Scientist: The target is the DRTGG domain from Eubacteriales: MTVGQLIRKGLFGVLNSGNEDSVISNVFSCDLLSLAMTKDLNGCAWFTVIGNVNTIAVAAHTGASCVVLCEKVKPDADALLKAQEHNIALFVSDKPVFDSAAELYAITDV

The starting minibinder is: NQFRGRGELSPEDAMMIMRALVAEQMDLVQAEADRNGYSPGEIEAEMERRFRDISEAAGPDFPAETMIRIYREFAAQ

This is the structural model for those sequences.
């Protein structure tokens, strides 16, 4: 599945489209920047409640295909600008981290 | 350390991330120190160990020595 396909499914609210050709092949969830930044997140949708600019910079560094902010978290203004700047897809979910990740996982793996 | 271009991380973004990592680790280690009665020297040693582990995993854009320097700046405030 690609970021563009996720946008069209309407599963999550869309704050920034990012690179719509980016492939989503796995889910990842972590609320510690120190742990997230040690990972290779290529092909991952990153589910978190940390909506600051550092999350987006780490996503760009680790190769994450998108970030999904859970629990109705809204990004800080500089986080949204950073996502636009790095062409990182940014989504929002009203659900908790696990429920949000499980919902996406269910439609990428049968 | 030489820039290794993966996703073209700017030096400014790398520094921003390292400052956030230091603040995060200070909170985690302080909570552990409060529970276990760590001395200031034990806290510093644990911080240095964590920064070296993070640097080893995250790569050359995140030198442990830079995070140690940031930690000392924050601790002096």
């Amino acid at each position: 599945m690609t970021v563009g396909q996720l946008i069209r499914k309407g599963l999550f609210g869309v704050l920034n489209s990012g690179n719509e050709d980016s492939v989503i092949s796995n889910v990842f969830s972590c609320d510690l920047l120190s742990l997230a930044m040690t990972k290779d997140l290529n092909g991952c949708a990153w589910f978190t409640v940390i909506g600051n600019v550092n999350t987006i910079a780490v996503a760009a560094h680790t190769g994450a295909s998108c970030v999904v902010l859970c629990e109705k978290v809204k990004p800080d203004a500089d986080a949204l600008l950073k996502a636009q700047e790095h062409n990182i897809a940014l989504f929002v979910s009203d659900k908790p981290v696990f429920d949000s990740a499980a919902e996406l996982y269910a439609i990428t793996d049968v | 350390n030489q820039f290794r271009g993966r996703g073209e991380l700017s030096p400014e973004d790398a520094m921003m991330i390292m400052r956030a990592l230091v603040a995060e680790q200070m909170d985690l280690v302080q909570a552990e120190a409060d529970r276990n009665g760590y001395s200031p020297g034990e806290i510093e040693a644990e911080m240095e160990r964590r920064f070296r582990d993070i640097s080893e995993a995250a790569g050359p854009d995140f030198p442990a020595e830079t995070m140690i320097r940031i930690y000392r700046e924050f601790a002096a405030q």

Every structure and binding verdict here comes from prediction, not measurement.

The first round is R6K+Q25K. Binder R6, in a loop, forms a salt bridge with target D40 and hydrogen-bonds to the target's T62 backbone. Binder Q25, in helix 1, hydrogen-bonds to target S34. How should this variant rank against the start, our baseline?

Colleague: Below it in predicted binding. Binder K25 keeps its bond, but K6 loses both of arginine's partners and only grazes target H61. Lysine probably cannot reproduce arginine's spread of hydrogen bonds, though either replacement could contribute.

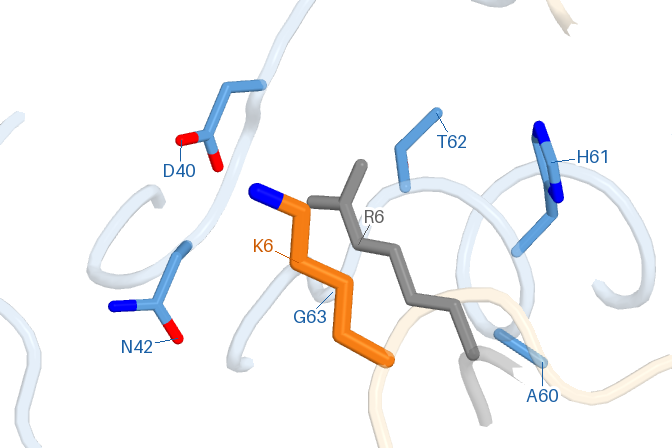
Binder R6K near target D40, H61 and T62, with the old side chain gray, the new one orange and target residues blue. These views use one predicted model apiece and draw its polar contacts as dashes; the text goes by what most predictions agree on, which may be fewer bonds.

Scientist: Binder M16, in helix 1, rests against target V53 and N54, and binder A57, in helix 2, against target T38. How does M16V+A57T change affinity?

Colleague: It probably lowers it sharply, and no reliable bound arrangement is predicted. Both new residues branch near the backbone, which helices tend to dislike, and valine lacks methionine's reach. Either could matter.

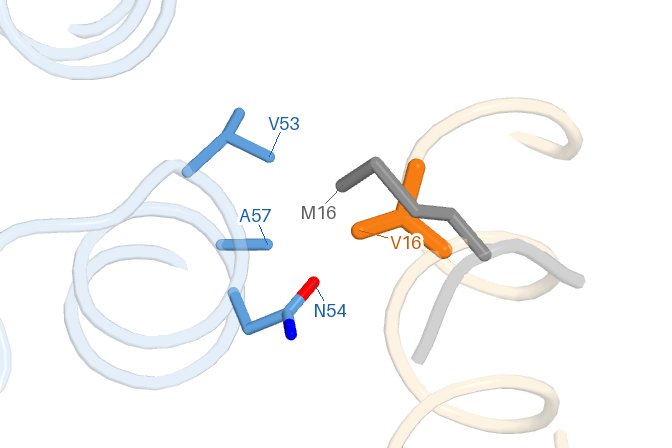
Binder M16V beside target V53, N54 and A57.

Scientist: Next is G7F+I17F+E24M. Binder loop residue G7 grazes target A60. In helix 1, I17 nestles among target M37, A57 and V58. Binder E24 lies against target L32 and L33, hydrogen-bonding to the L33 and S34 backbone and the S34 side chain. Does this gain affinity?

Colleague: No, predicted affinity falls steeply, and the binder cannot be placed with confidence. Methionine cannot reproduce glutamate's hydrogen bonds, and phenylalanine may crowd position 17, but the effects are not separable.

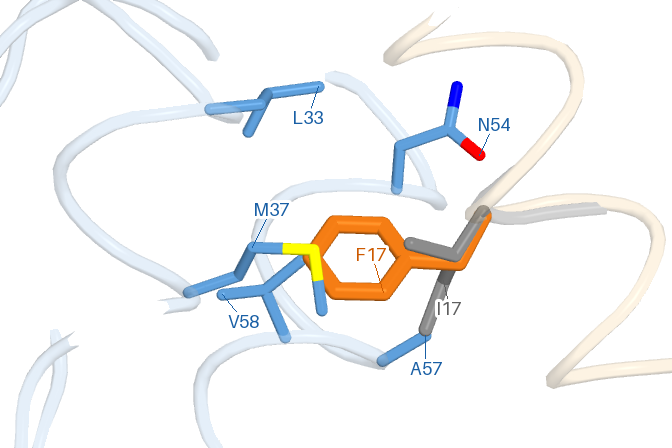
Binder I17F among target M37, A57 and V58, with the variant laid onto the earlier pose.

Scientist: Would G7M+E24G+Q25Y likely compromise the binder's hold? It replaces the glycine near target A60 and both residues that hydrogen-bond to target S34.

Colleague: Yes, severely in the prediction, which gives no dependable complex. Glycine at binder position 24 removes the carboxylate and may loosen helix 1. That is a plausible cause, although the other replacements could add to it.

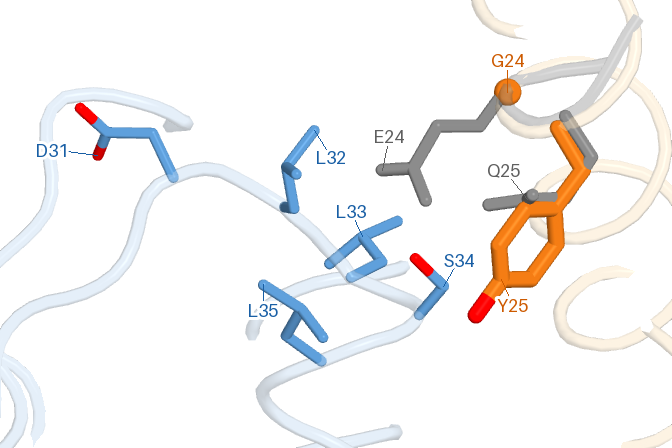
Binder E24G+Q25Y near target L32, L33 and S34, with the variant laid onto the earlier pose.

Scientist: Binder G7 has only that light touch on target A60, and binder D53, in helix 2, has no lasting contact. Weaker or stronger with G7K+D53Y?

Colleague: Stronger, as modelled, so this becomes the baseline. Binder K7 hydrogen-bonds to the target's H86 backbone, and Y53 brushes target T38. The binder's A58 backbone gains a bond to target H61, though binder D13 now sits near the like-charged target E85. The added hydrogen bonds may explain the gain, with neither replacement earning sole credit.

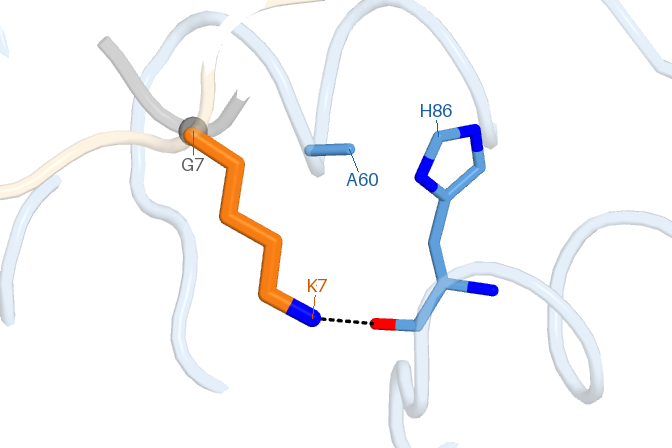
Binder G7K near target A60 and H86.

Scientist: Now E24Y+A58S. Binder E24 bonds to target L33 and S34, and binder A58, in helix 2, has that backbone bond to target H61. Where should this rank?

Colleague: Far below the baseline in predicted binding, with no trustworthy placement. Tyrosine is probably a poor substitute for a compact carboxylate accepting several hydrogen bonds. The serine's share is unknown.

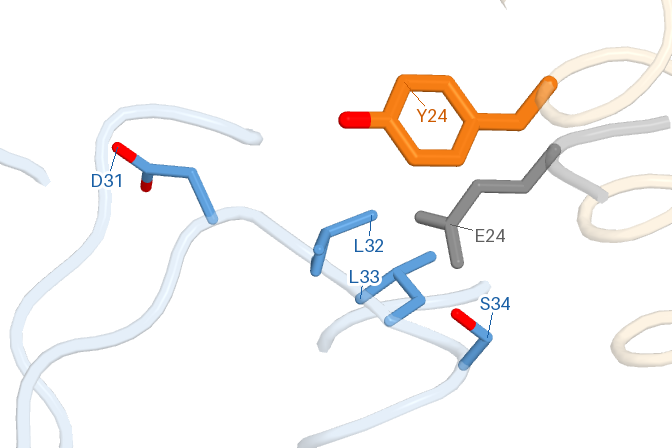
Binder E24Y beside target L32, L33 and S34.

Scientist: In this baseline, binder R6 lies against target H61 and T62 and bonds to the H61 backbone. Binder I17 contacts target M37, A57 and V58, while binder F62, in a loop, contacts target M37 and H61. What does R6L+I17Y+F62I do to affinity?

Colleague: It is expected to lower it greatly, and no convincing complex emerges. Leucine has no side-chain hydrogen bonds, tyrosine brings bulk and polarity to a hydrophobic patch, and isoleucine lacks the aromatic face. Any of these might be responsible.

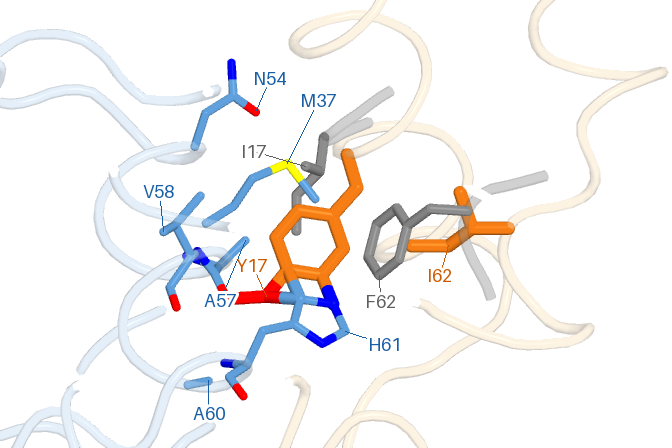
Binder I17Y+F62I near target M37, A57, V58 and H61.

Scientist: Binder A57 sits against target T38. Is A57K a gain-of-affinity replacement?

Colleague: No, predicted affinity is about unchanged, so the baseline stays. Lysine still meets target T38, and binder L28 picks up target L32. The position seems able to accommodate a long, flexible side chain without benefiting from it.

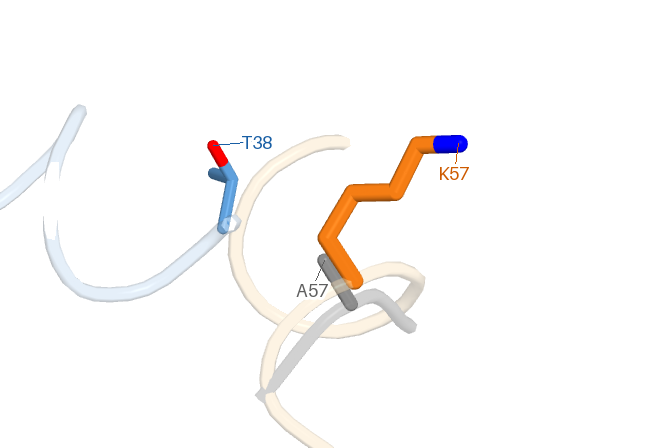
Binder A57K beside target T38.

Scientist: Would I17M alone compromise the hold? That isoleucine touches target M37, A57 and V58.

Colleague: Yes, the modelled hold weakens. Methionine keeps target A57 and V58 but loses M37. Binder D13 is no longer close to target E85, which evidently does not compensate. Isoleucine's branched shape probably fills this patch better, so being hydrophobic is not enough.

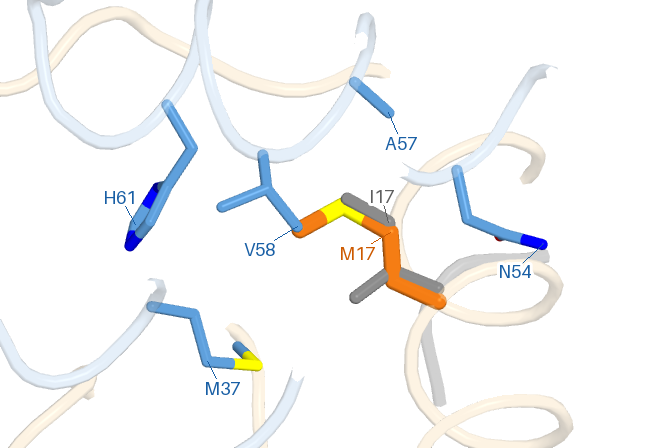
Binder I17M among target M37, A57 and V58.

Scientist: Take F3Y+R6Y+E24W. Binder loop residue F3 skims target H61, R6 engages target H61 and T62, and E24 bonds to target L33 and S34. Weaker or stronger?

Colleague: Much weaker by prediction, with the binder's position uncertain. Aromatic rings probably cannot recreate the hydrogen bonding of the arginine or the glutamate, though the loss cannot be assigned to one site.

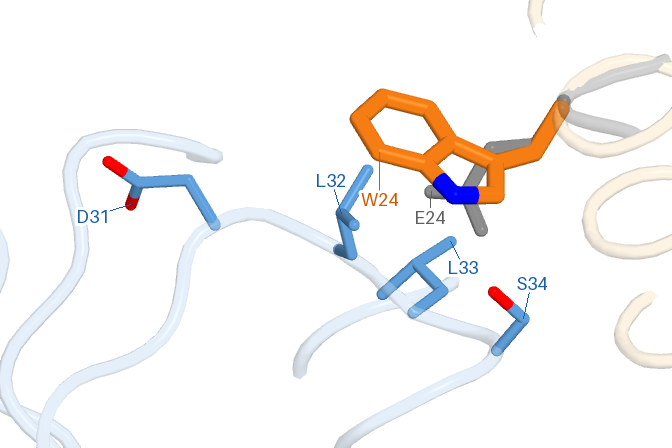
Binder E24W near target L32, L33 and S34, with the variant laid onto the earlier pose.

Scientist: In the binder's loop, F3 skims target H61 and L9 leans on it, while binder M16 covers target V53 and N54. How should F3R+L9I+M16F rank?

Colleague: Below the baseline in computed binding. Binder R3 finds no stable partner, I9 keeps target H61, F16 adds target A57, and binder I54 gains target S34. However, binder D13 and A58 lose their hydrogen bonds to target H86 and H61, respectively. A small shift may cost more than the added packing returns, even with binder D13 away from target E85.

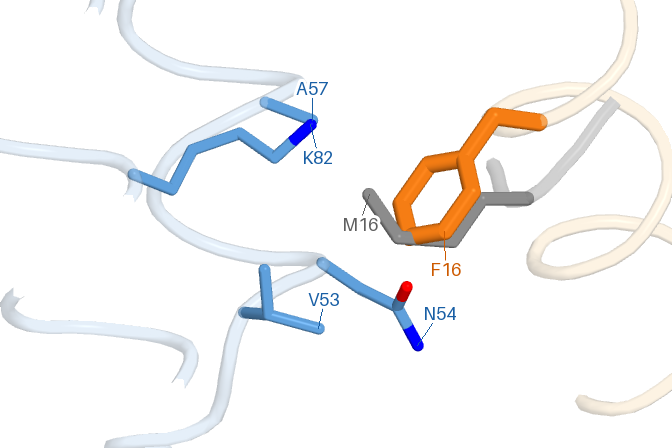
Binder M16F near target V53, N54, A57 and K82.

Scientist: How does R6K+M16V change affinity? The arginine contacts target H61 and T62, and the methionine target V53 and N54.

Colleague: The prediction is a large drop. Binder K6 touches target H61 and bonds to the target's M37 backbone, and binder K7 settles against target H61 and G63. Binder V16, though, hardly reaches target N54 and loses V53. Lost packing there is a plausible cause, but both replacements also appear in earlier unfavorable variants, and neither is isolated.

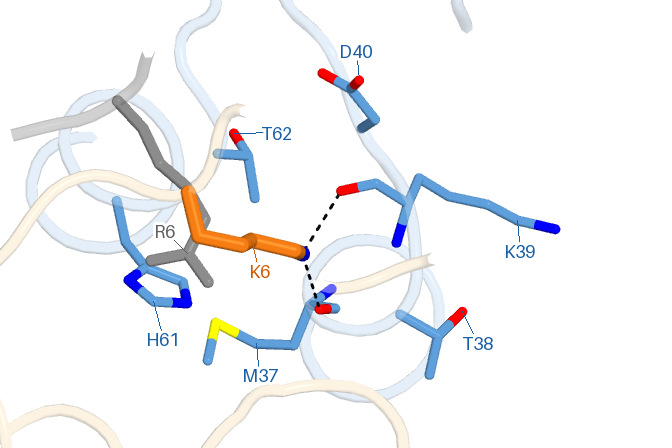
Binder R6K near target M37, H61 and T62, with the old binder laid onto the new pose.

Scientist: Binder loop residue Q2 lightly touches target T38 and D40, and K7 bonds to the target's H86 backbone. Does Q2S+K7T gain affinity?

Colleague: No, it is predicted to stay about level, and the baseline is kept. Binder S2 has no persistent contact, while T7 forms a backbone-to-backbone bond with target A60. One hydrogen bond may simply stand in for another.

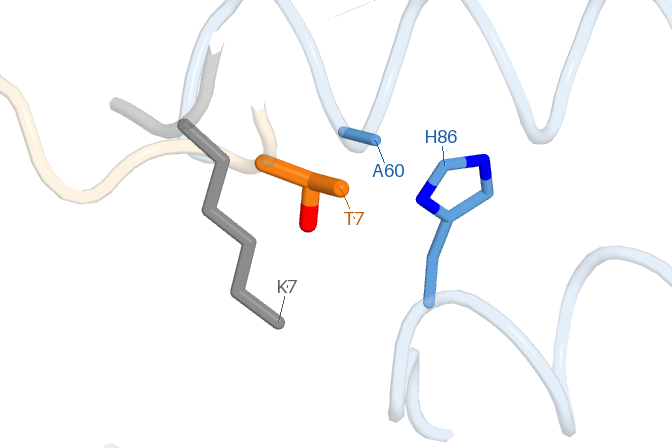
Binder K7T near target A60 and H86.

Scientist: Binder D61, in a loop, has no regular contact with the target. Would D61Q likely compromise the hold?

Colleague: Unlikely; the predicted hold tightens, and this becomes the baseline. Binder Q61 only brushes target H61, but binder R6 gains bonds to the target's M37 and K39 backbone, and binder K7 gains a backbone-to-backbone bond with target H61. The benefit looks indirect: removing a negative charge may let the loop carrying those basic residues settle differently.

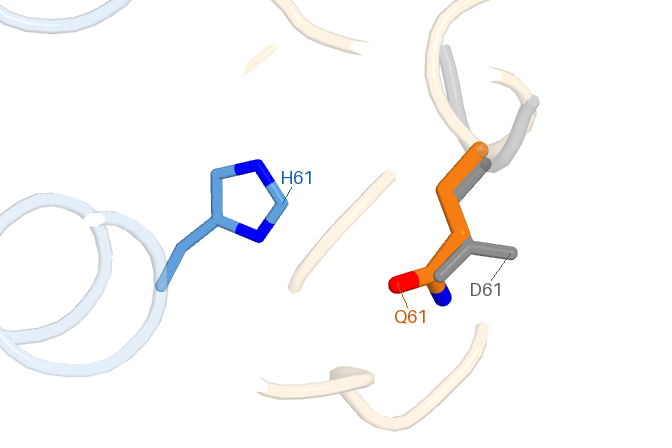
Binder D61Q beside target H61.

Scientist: Binder D13, in helix 1, makes a salt bridge with target K82 and a hydrogen bond to target H86, but sits near target E85. Binder I54, in helix 2, touches target S34. Weaker or stronger with D13L+I54L?

Colleague: Weaker, as predicted. Binder L13 lies against target A57 and K82 without the polar bonds, and L54 keeps target S34. Binder K7 also loses its bond to target H86, and binder M16 loses target N54. The aspartate's bonds probably outweigh its nearby repulsion.

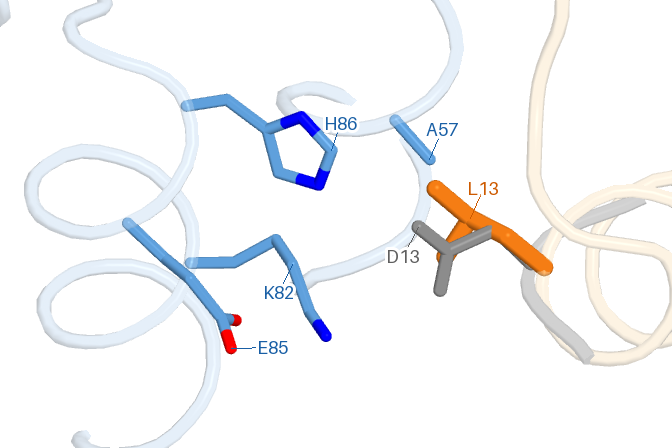
Binder D13L near target A57, K82, E85 and H86.

Scientist: Binder loop residues R4 and S10 have no lasting target contacts, and I54 touches target S34. How should R4P+S10P+I54L rank?

Colleague: Above the baseline in predicted binding, so all three carry forward. Binder P4 makes no stable contact, P10 rests on target H86, and L54 retains target S34. Binder F3, R6 and L9 gain packing against target K39, T62 and A60, respectively, although K7 gives up target A60 and H86. The prolines may stiffen the loop in a useful shape. I54L accompanies both a loss and a gain, so its own effect is unclear.

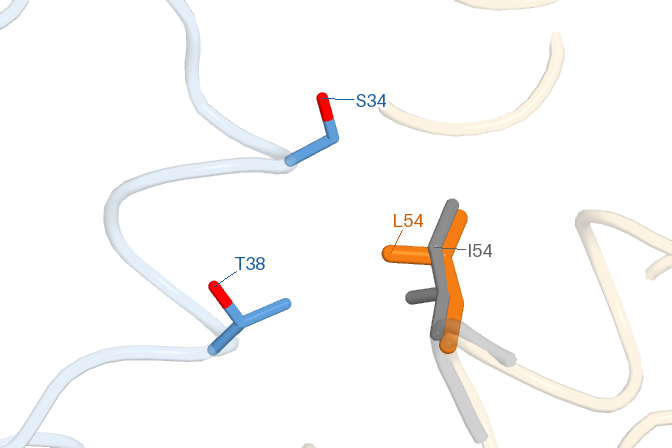
Binder I54L beside target S34 and T38.

Scientist: Binder L9 now contacts target A60 and H61. In helix 1, L21 covers target L33, S34 and M37, beside the hydrogen bonds of binder E24. How does L9H+L21G+E24Y change affinity?

Colleague: It probably lowers it drastically, with no reliable complex predicted. Stripping away the leucine side chain and the carboxylate likely undermines both packing and hydrogen bonding on one stretch of the target. The histidine may contribute too.

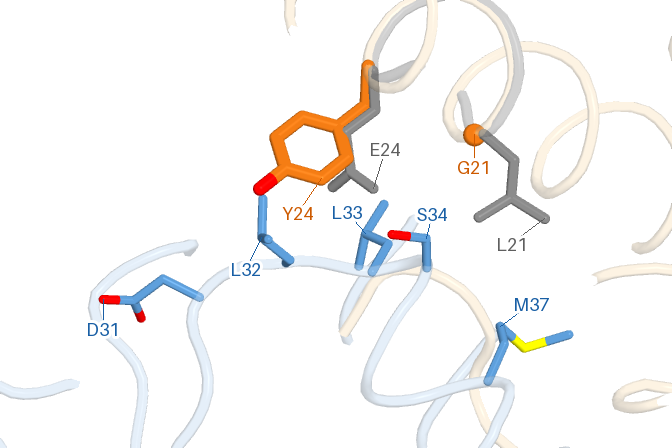
Binder L21G+E24Y near target L33, S34 and M37, with the variant laid onto the earlier pose.

Scientist: Binder R6 now bonds to target H61 and the target's M37 and K39 backbone, and also touches target T62. Binder M16 covers target V53 and N54. Is R6W+M16T a gain in affinity?

Colleague: No, computed affinity is greatly reduced. Binder W6 rests on target H61 without those bonds, and T16 scarcely reaches methionine's partners. Binder A20 loses target N54, while binder A58 gains target M37. Lost hydrogen bonds and shorter reach are the likely costs.

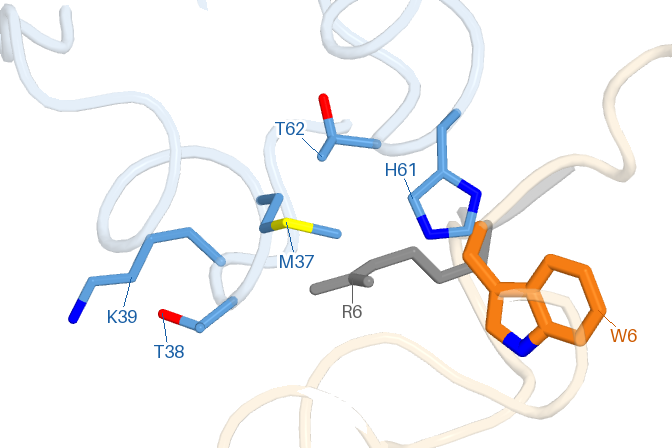
Binder R6W near target M37, K39, H61 and T62.

Scientist: Binder L21 contacts target L33, S34 and M37, and the binder's A58 backbone bonds to target H61. Would L21Y+A58I compromise the hold?

Colleague: Yes, the predicted loss is large. Binder Y21 keeps target S34 and M37 but loses L33, and binder I58 trades the hydrogen bond for contact with target M37. Binder F3 loses target K39 and D40, and R6 loses target T62. The two larger side chains may push the binder out of its close fit.

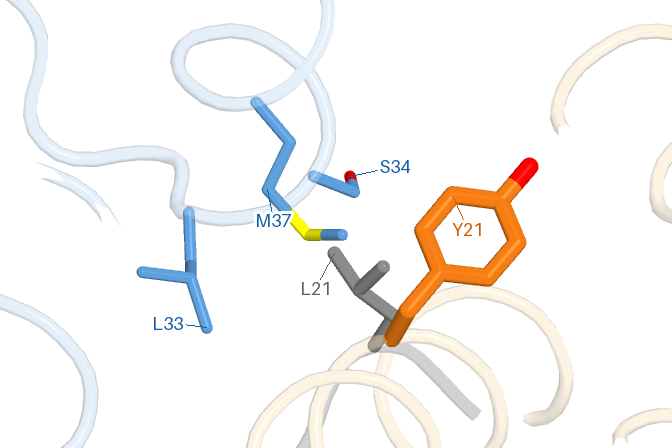
Binder L21Y beside target L33, S34 and M37.

Scientist: Which design ranks best overall?

Colleague: The one carrying R4P+G7K+S10P+D53Y+I54L+D61Q. It has a confidently modelled interface and far better predicted binding than the start: NQFPGRKELPPEDAMMIMRALVAEQMDLVQAEADRNGYSPGEIEAEMERRFRYLSEAAGPQFPAETMIRIYREFAAQ

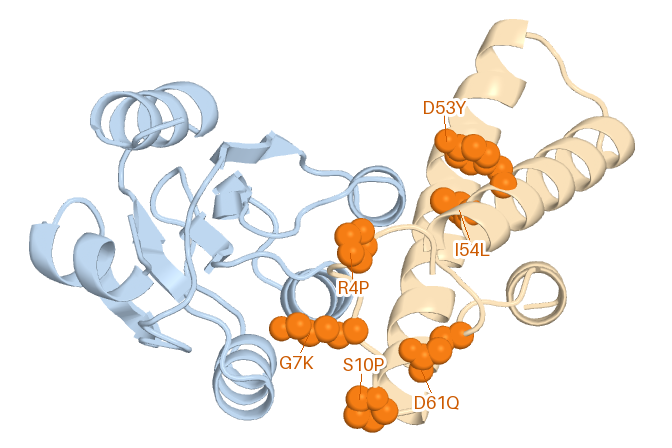
The whole final complex, with the target pale blue, the binder pale orange and side chains that differ from the start as orange spheres.

Scientist: What does this target want from a binder?

Colleague: The predictions favor a closely fitted hydrophobic face on helix 1 with an acidic residue at each end. That means branched I17 against target M37, A57 and V58, aliphatic L21 against target L33, S34 and M37, and a side chain with the reach of M16 over target V53 and N54. Binder E24 supplies hydrogen bonds to target L33 and S34, and binder D13 pairs with target K82 and H86.

Around target H61, they favor binder R6 with its multiple hydrogen bonds, packing from binder L9 and F62, and a small residue at binder position 58. Neutral glutamine is preferred to aspartate at binder position 61. The loop prolines and G7K+D53Y are favored within their combinations, while binder positions 2, 7 and 57 tolerate some variation.

The predictions argue against replacing binder R6, D13 or E24, shortening M16, or reshaping I17 and L21, especially with aromatic bulk. Of those warnings, only I17M rests on a single replacement; the others are inferred from combined changes.